# Designing a minibinder against a molybdopterin synthase subunit

The target is the catalytic subunit of molybdopterin synthase from Thermosulfidibacter takaii, an enzyme that helps make the molybdenum cofactor.

Target sequence: MITSVDRLIQEVTHSSDLDNLGMILIHKGIVRGKSRSGESIKALEVRCDPEKIEELEQQFSTHPGIEFVKVIVNTGKLQVGDEIMSIVVAGRFREDVIPTFQKLLELVKQNIEEKEIT

Starting binder, 64 residues: GEEEAEELAEELQELLEESADPDFRDILIAYDFYLGEDGRPRVLVFENDGDPENNEARLVAVYQ

In silico complex, binder last:
Amino acid sequence: MITSVDRLIQEVTHSSDLDNLGMILIHKGIVRGKSRSGESIKALEVRCDPEKIEELEQQFSTHPGIEFVKVIVNTGKLQVGDEIMSIVVAGRFREDVIPTFQKLLELVKQNIEEKEIT
Amino acid sequence: GEEEAEELAEELQELLEESADPDFRDILIAYDFYLGEDGRPRVLVFENDGDPENNEARLVAVYQ
Repeated sequence: MITSVDRLIQEVTHSSDLDNLGMILIHKGIVRGKSRSGESIKALEVRCDPEKIEELEQQFSTHPGIEFVKVIVNTGKLQVGDEIMSIVVAGRFREDVIPTFQKLLELVKQNIEEKEIT
Repeated sequence: GEEEAEELAEELQELLEESADPDFRDILIAYDFYLGEDGRPRVLVFENDGDPENNEARLVAVYQ
């Protein structure tokens, strides 16, 4: 486990205007022991383009009502139960945060290449 | 209140279902902050545990 939820929350509250902080939404992607097809997985090899991830983080930080965005992707050979990624979006209202978070999550996952190791 | 918490849990559950990934166990945690009329901060905390058999967002804590 690489990223602490408590630490992420501290980063948000330290960097944000608390009057504009109505929601913090955090996603963690974790290596599964079985794929959706039921195939057993021992490890996952993960790759991403770090420049693209930084671009997404910066782009989504400027969305209306958003106070903080952080995207972490862990690359290399990951074991079952290891964190693949963490995404944090914080902002003033759930109506701003949830749609922004959903789109960001979709794009980040599209930029992650993974290979199951059995 | 409880109605607001249930609405948030439903929204988060829809997000989880639309974001599902075949190779990821997806954990979602939400903190919903507001100030009461007395000016004291309050927070609702929601999460799912990413277990495919129990993948439902639910209220896990209320702080005052």

The site combines an exposed strand (G22 to I30), a helix running from R94 to K109, and nearby charged residues such as R32 and E114. The binder pairs its first strand with the target's and lays its first helix alongside.

All structures and binding outcomes here are computed, and none has been measured. Each step changes three binder residues in the incumbent, the best design so far, so no change is tested alone.

## 1. What do A20→L, D32→N and F33→L do?

Binder D32 forms a salt bridge with target R94, F33 packs on target G22 and I24, and A20 is peripheral.

Prediction: The variant underperforms in silico. Neutral N32 loses the bridge and L33 misses I24, either of which could explain it.

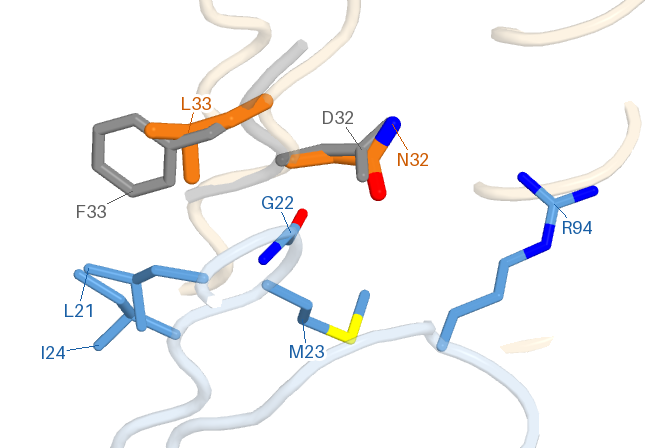
F33→L and D32→N near target G22, I24 and R94, with old side chains gray, new ones orange and target residues blue. Here and below, any dashes link polar atoms that lie close in one sampled model; a bond that most other predictions lack is treated as absent in the text.

## 2. How do I27→N, A30→S and Y31→R fare?

All lie in the binder's pairing strand. I27 bonds to target K28 through its backbone, A30 grazes the target strand, and Y31 covers target V5, I9 and I24.

Prediction: A large predicted loss, with no reliable pose. Polar replacements probably suit this greasy surface poorly.

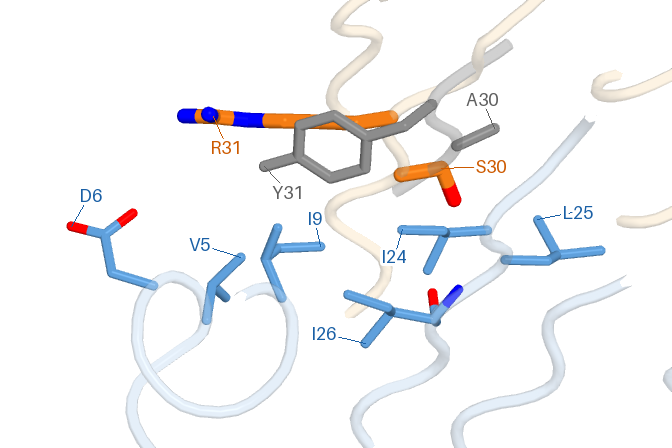
Y31→R and A30→S, overlaid on the earlier pose, near target V5, I9 and I24.

## 3. What about E7→I, R25→Y and I27→W?

Binder E7 has no lasting contact, R25 rests on target I30 and R32, and I27 pairs with target K28.

Prediction: Predicted affinity decreases. Both aromatics keep the strand pairing, and W27 adds packing on K28. Binder L8 slips off target R94, but the cause of the loss is unclear.

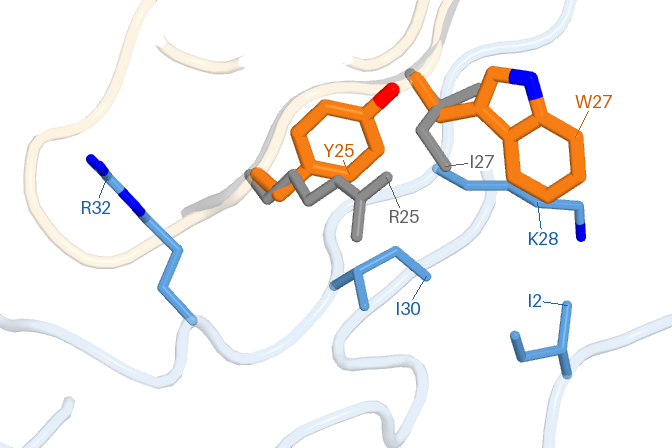
R25→Y and I27→W near target K28, I30 and R32.

## 4. Where do E18→Y, S19→F and R25→F lead?

On the binder helix, E18 hydrogen-bonds to target Q102 and S19 meets target L105 and K109. Binder R25 lies against target I30 and R32.

Prediction: The design is predicted to bind worse. Y18 reaches target E106, but binder L15 leaves target F101, perhaps because the new rings shift the helix.

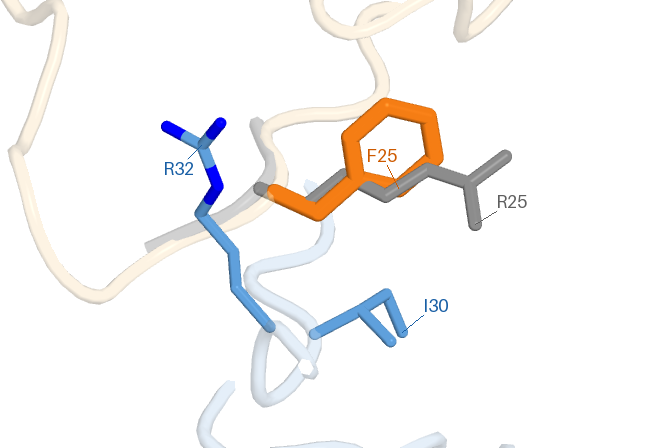
R25→F beside target I30 and R32.

## 5. What follows from E18→A, F24→E and F33→Y?

Binder E18 bonds to target Q102, F24 sits among target G29, I84, M85 and K109, and F33 covers target G22 and I24.

Prediction: A large predicted gain makes this the incumbent. E24 bridges to K109 despite nearby target E114, and Y33 preserves the ring's contacts. A18 gives up its bond, while binder L12 settles onto target L25 and I98. A better-seated helix and the new charge pair may both contribute.

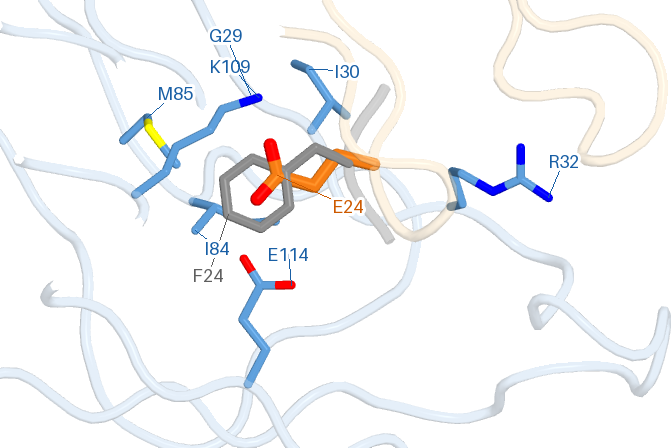
F24→E among target I84, M85, K109 and E114.

## 6. How do E4→Y, P22→A and I29→T compare?

Binder E4 brushes target R94, P22 contacts target R32 and R36, and I29 packs on target V5.

Prediction: The trio is predicted to be damaging. Y4 engages R94, but the smaller, polar T29 loses V5, and binder L12 and Y33 shed hydrophobic contacts. Thinner packing is the likely cost.

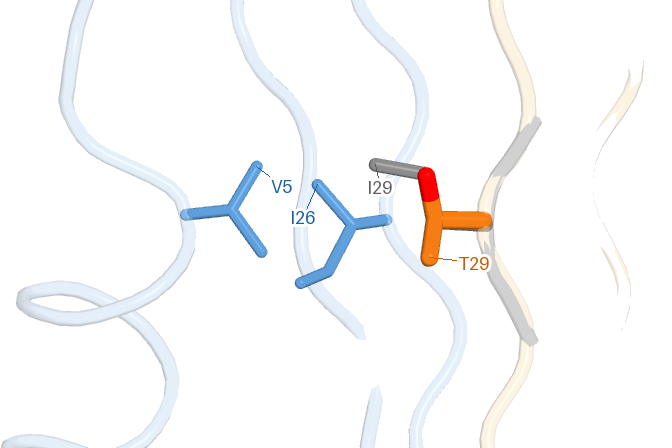
I29→T near target V5 and I26.

## 7. What do D26→E, N48→T and G50→P bring?

Binder D26 engages target H27 and K109, N48 has no stable contact, and G50 makes a backbone hydrogen bond with target R32.

Prediction: This variant outperforms in silico and becomes the incumbent. E26 keeps both partners and P50 keeps the bond, while binder E24 trades its K109 bridge for a backbone bond with R32. Proline may stiffen the loop, though the contacts single out no cause.

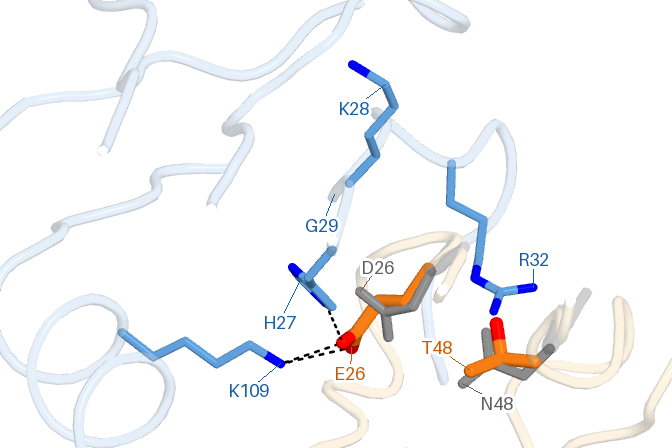
D26→E and N48→T with target H27, R32 and K109.

## 8. What happens with E11→M, P22→D and E24→N?

Binder E11 leans on target I98, P22 on target R36, and E24 on target I84 and E114.

Prediction: The set is predicted to be tolerated, without displacing the incumbent. N24 hydrogen-bonds to E114, while D22 bridges to target K109 but brings its own negative charge near E114. These effects may cancel.

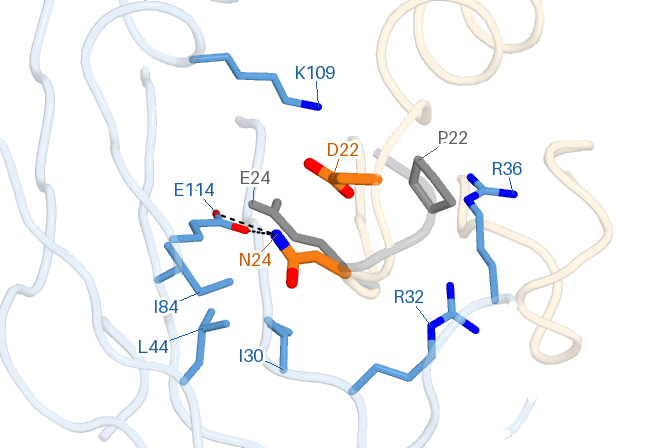
E24→N and P22→D near target R36, I84, K109 and E114.

## 9. How do L8→F, A30→K and Y34→H play out?

Binder L8 packs on target M23 and R94, and A30 skims target I24 and L25. Binder Y34 touches target G22 and F93 and bonds to the backbone of target R92.

Prediction: Predicted affinity decreases sharply, and the pose becomes uncertain. F8 and K30 may crowd the interface, and histidine may lack tyrosine's reach.

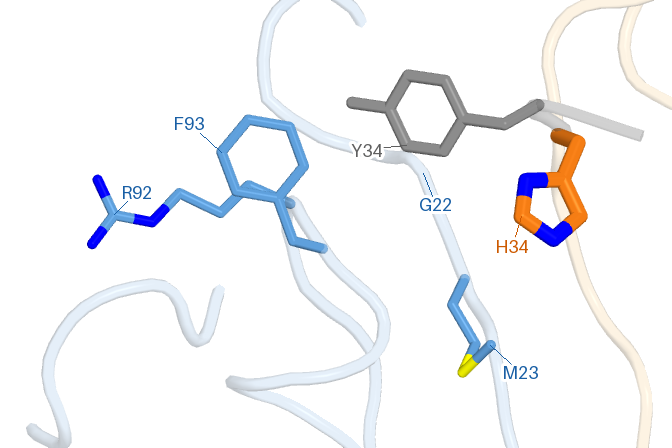
Y34→H, near target G22, R92 and F93.

## 10. And P22→Y, I27→T and D32→F?

Binder P22 contacts target R32 and R36, I27 now packs on target I30, and D32 pairs with target R94.

Prediction: The model finds no dependable pose, a large predicted loss. Phenylalanine cannot form the salt bridge and threonine offers less hydrophobic surface, though neither can be blamed alone.

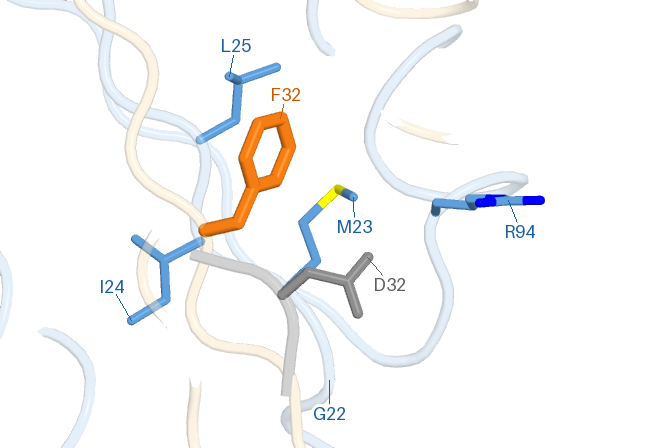
D32→F, near target M23 and R94.

## 11. What comes of L16→S, D21→I and L28→F?

Binder L16 grazes target H27, D21 sits near the like charge of target E114, and L28 packs on target F101.

Prediction: The variant is predicted to bind far worse. I21 removes a repulsion and F28 spreads onto target L25 and H27, yet binder E11 and L12 lose target I98. The ring may wedge the helix away, or S16 may loosen the binder's core.

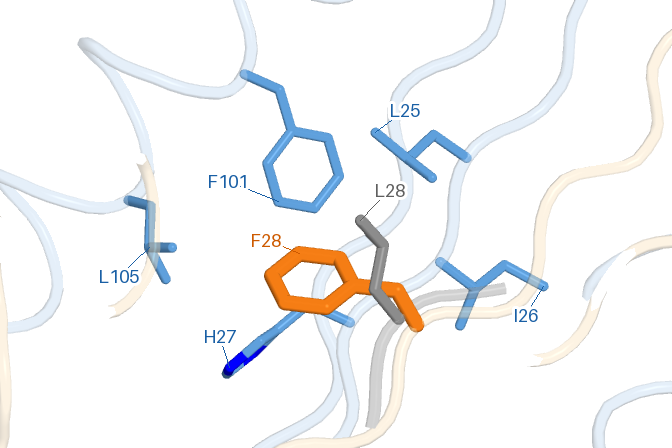
L28→F among target L25, H27 and F101.

## 12. Where do R25→D, Y33→I and T48→E leave things?

Binder R25 pairs with the backbone of target I30, Y33 covers target L21, G22 and I24, and T48 just reaches target R32.

Prediction: It underperforms badly in silico. Both acids bridge to R32, and E48 also to target R36. However, I33 misses I24, and binder D32 and Y34 lose their links to target R94 and R92. Those losses probably outweigh the new bridges.

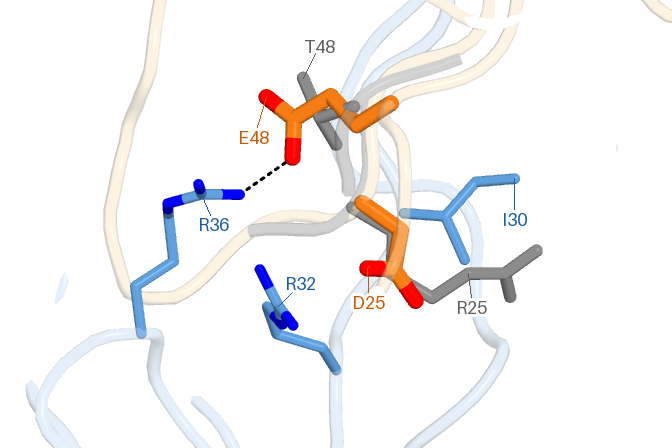
R25→D and T48→E facing target R32 and R36.

## 13. What is the effect of E11→R, D23→R and E53→A?

Binder E11 rests on target I98, D23 lies against the similarly charged target E116, and E53 brushes target R36.

Prediction: The changes are predicted to be advantageous and are carried forward. R23 forms a salt bridge with target E114 and bonds to its backbone, while R11 keeps I98. Turning repulsion into attraction is a plausible reason.

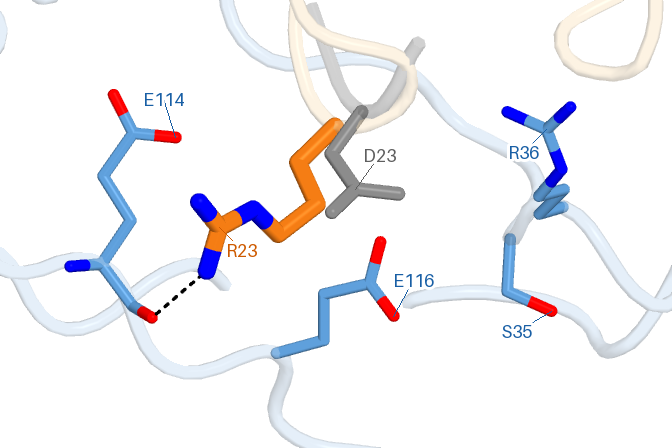
D23→R beside target E114 and E116.

## 14. How do L8→V, P50→M and N55→I perform?

Binder L8 spans target M23 and R94, P50 has a backbone bond with target R32, and N55 grazes target R36.

Prediction: A steep predicted loss. The shorter V8 misses M23, and M50 and I55 make no lasting contact. Both the helix and the loop seem to lose their footing.

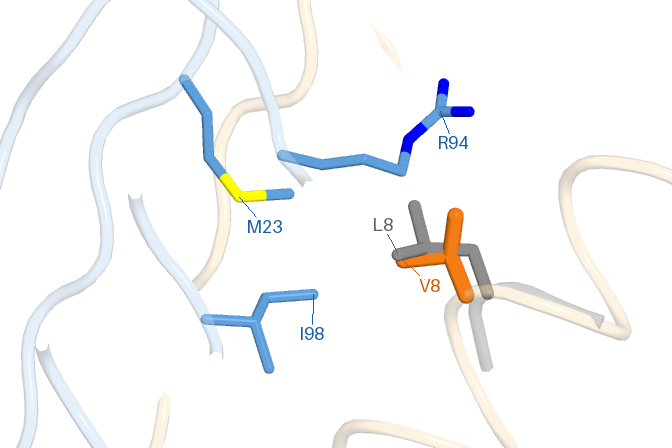
L8→V near target M23, R94 and I98.

## 15. What do R25→M, L28→M and Y33→V yield?

Binder R25 pairs with target I30, L28 meets target F101, and Y33 lies over target G22 and I24.

Prediction: Predicted affinity decreases greatly. The methionines keep their partners, but V33 falls short of I24 and binder E4 loses target R94. As with leucine and isoleucine, valine seems a poor substitute for the ring at 33.

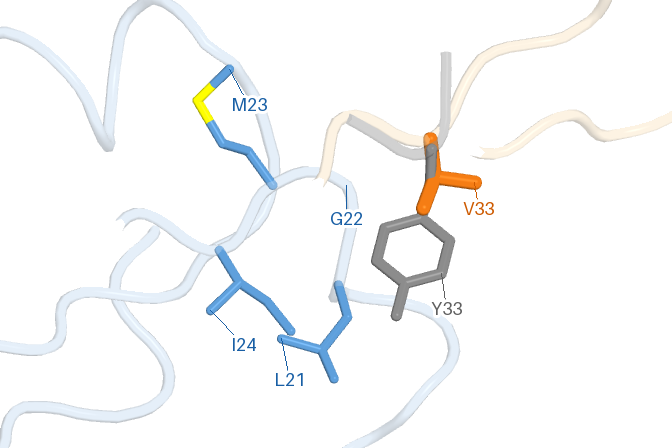
Y33→V near target G22 and I24.

## 16. What about L15→H, P22→Q and D32→M?

Binder L15 packs on target F101 and Q102, P22 on target R36, and D32 bridges to target R94.

Prediction: The design is predicted to bind much worse and has no trustworthy pose. Placing a polar ring against F101 and removing the acid beside R94 are both plausible causes.

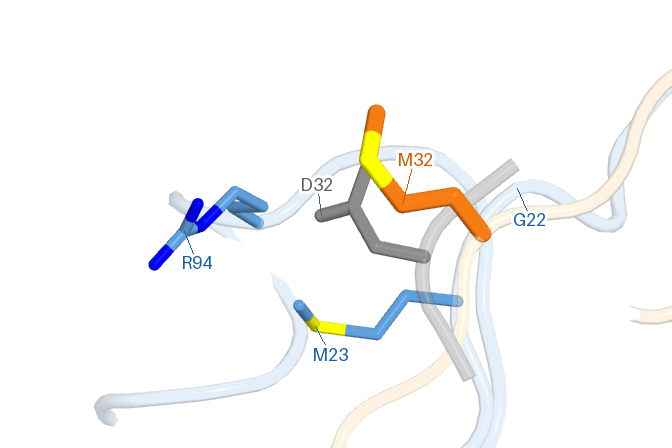
D32→M, near target M23 and R94.

## 17. How do R23→G, E24→M and D38→N turn out?

Binder R23 bridges to target E114, E24 packs on target I84 and E114, and D38 has no regular contact.

Prediction: Predicted affinity is about level, so the incumbent stays. G23 forfeits the bridge, but M24 removes a like charge and packs on target G29, I84 and M85, which may compensate.

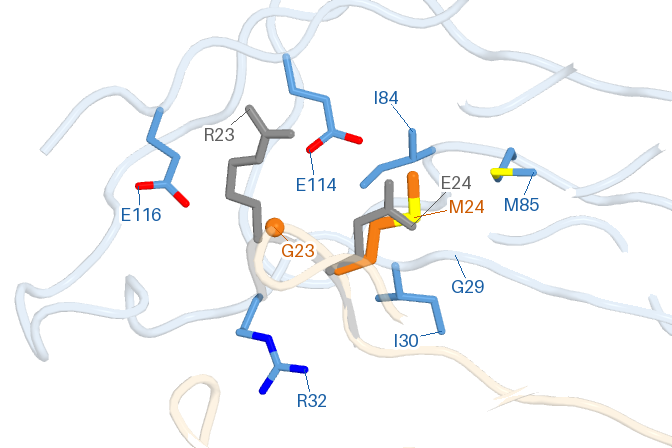
E24→M and R23→G near target I84, M85 and E114.

## What the predictions favor

The best design comes from step 13 and combines the changes from steps 5, 7 and 13. It is predicted to bind far better than the start, with a confidently modelled interface.

Final sequence: GEEEAEELAERLQELLEASADPREREILIAYDYYLGEDGRPRVLVFETDPDPANNEARLVAVYQ

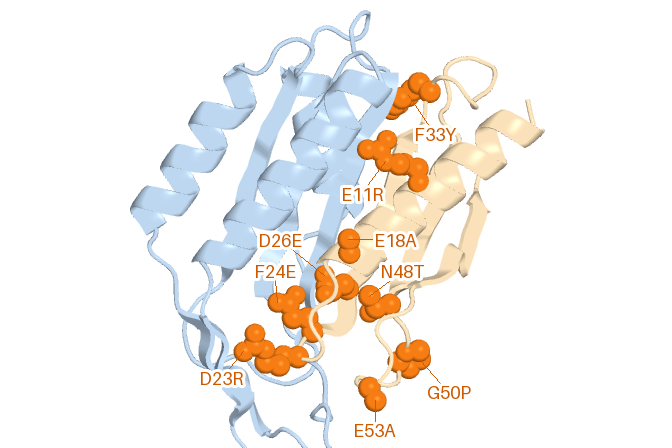
The final complex, with the target pale blue, the binder pale orange and changed side chains as orange spheres.

Because changes come in groups, these preferences are inferences. The predictions favor a binder strand paired along target G22 to I30, with hydrophobic I29 and Y31 over target V5, I9 and I24. Position 33 appears to need an aromatic ring that reaches target I24, with Y34 alongside on target F93. Leucines at binder positions 8, 12, 15 and 28 suit the patch formed by target M23, L25, I98 and F101.

Around that core, the predictions favor an acid at binder 32 for target R94 and another at 26 for target H27 and K109. Near target E114 there is more freedom: arginine at 23 with glutamate at 24 fares about as well as glycine with methionine.

They disfavor polar replacements at binder 15, 27 and 29 to 31, resizing the leucine at 8, and extra bulk at 28. New salt bridges at the rim do not appear to make up for a disturbed core.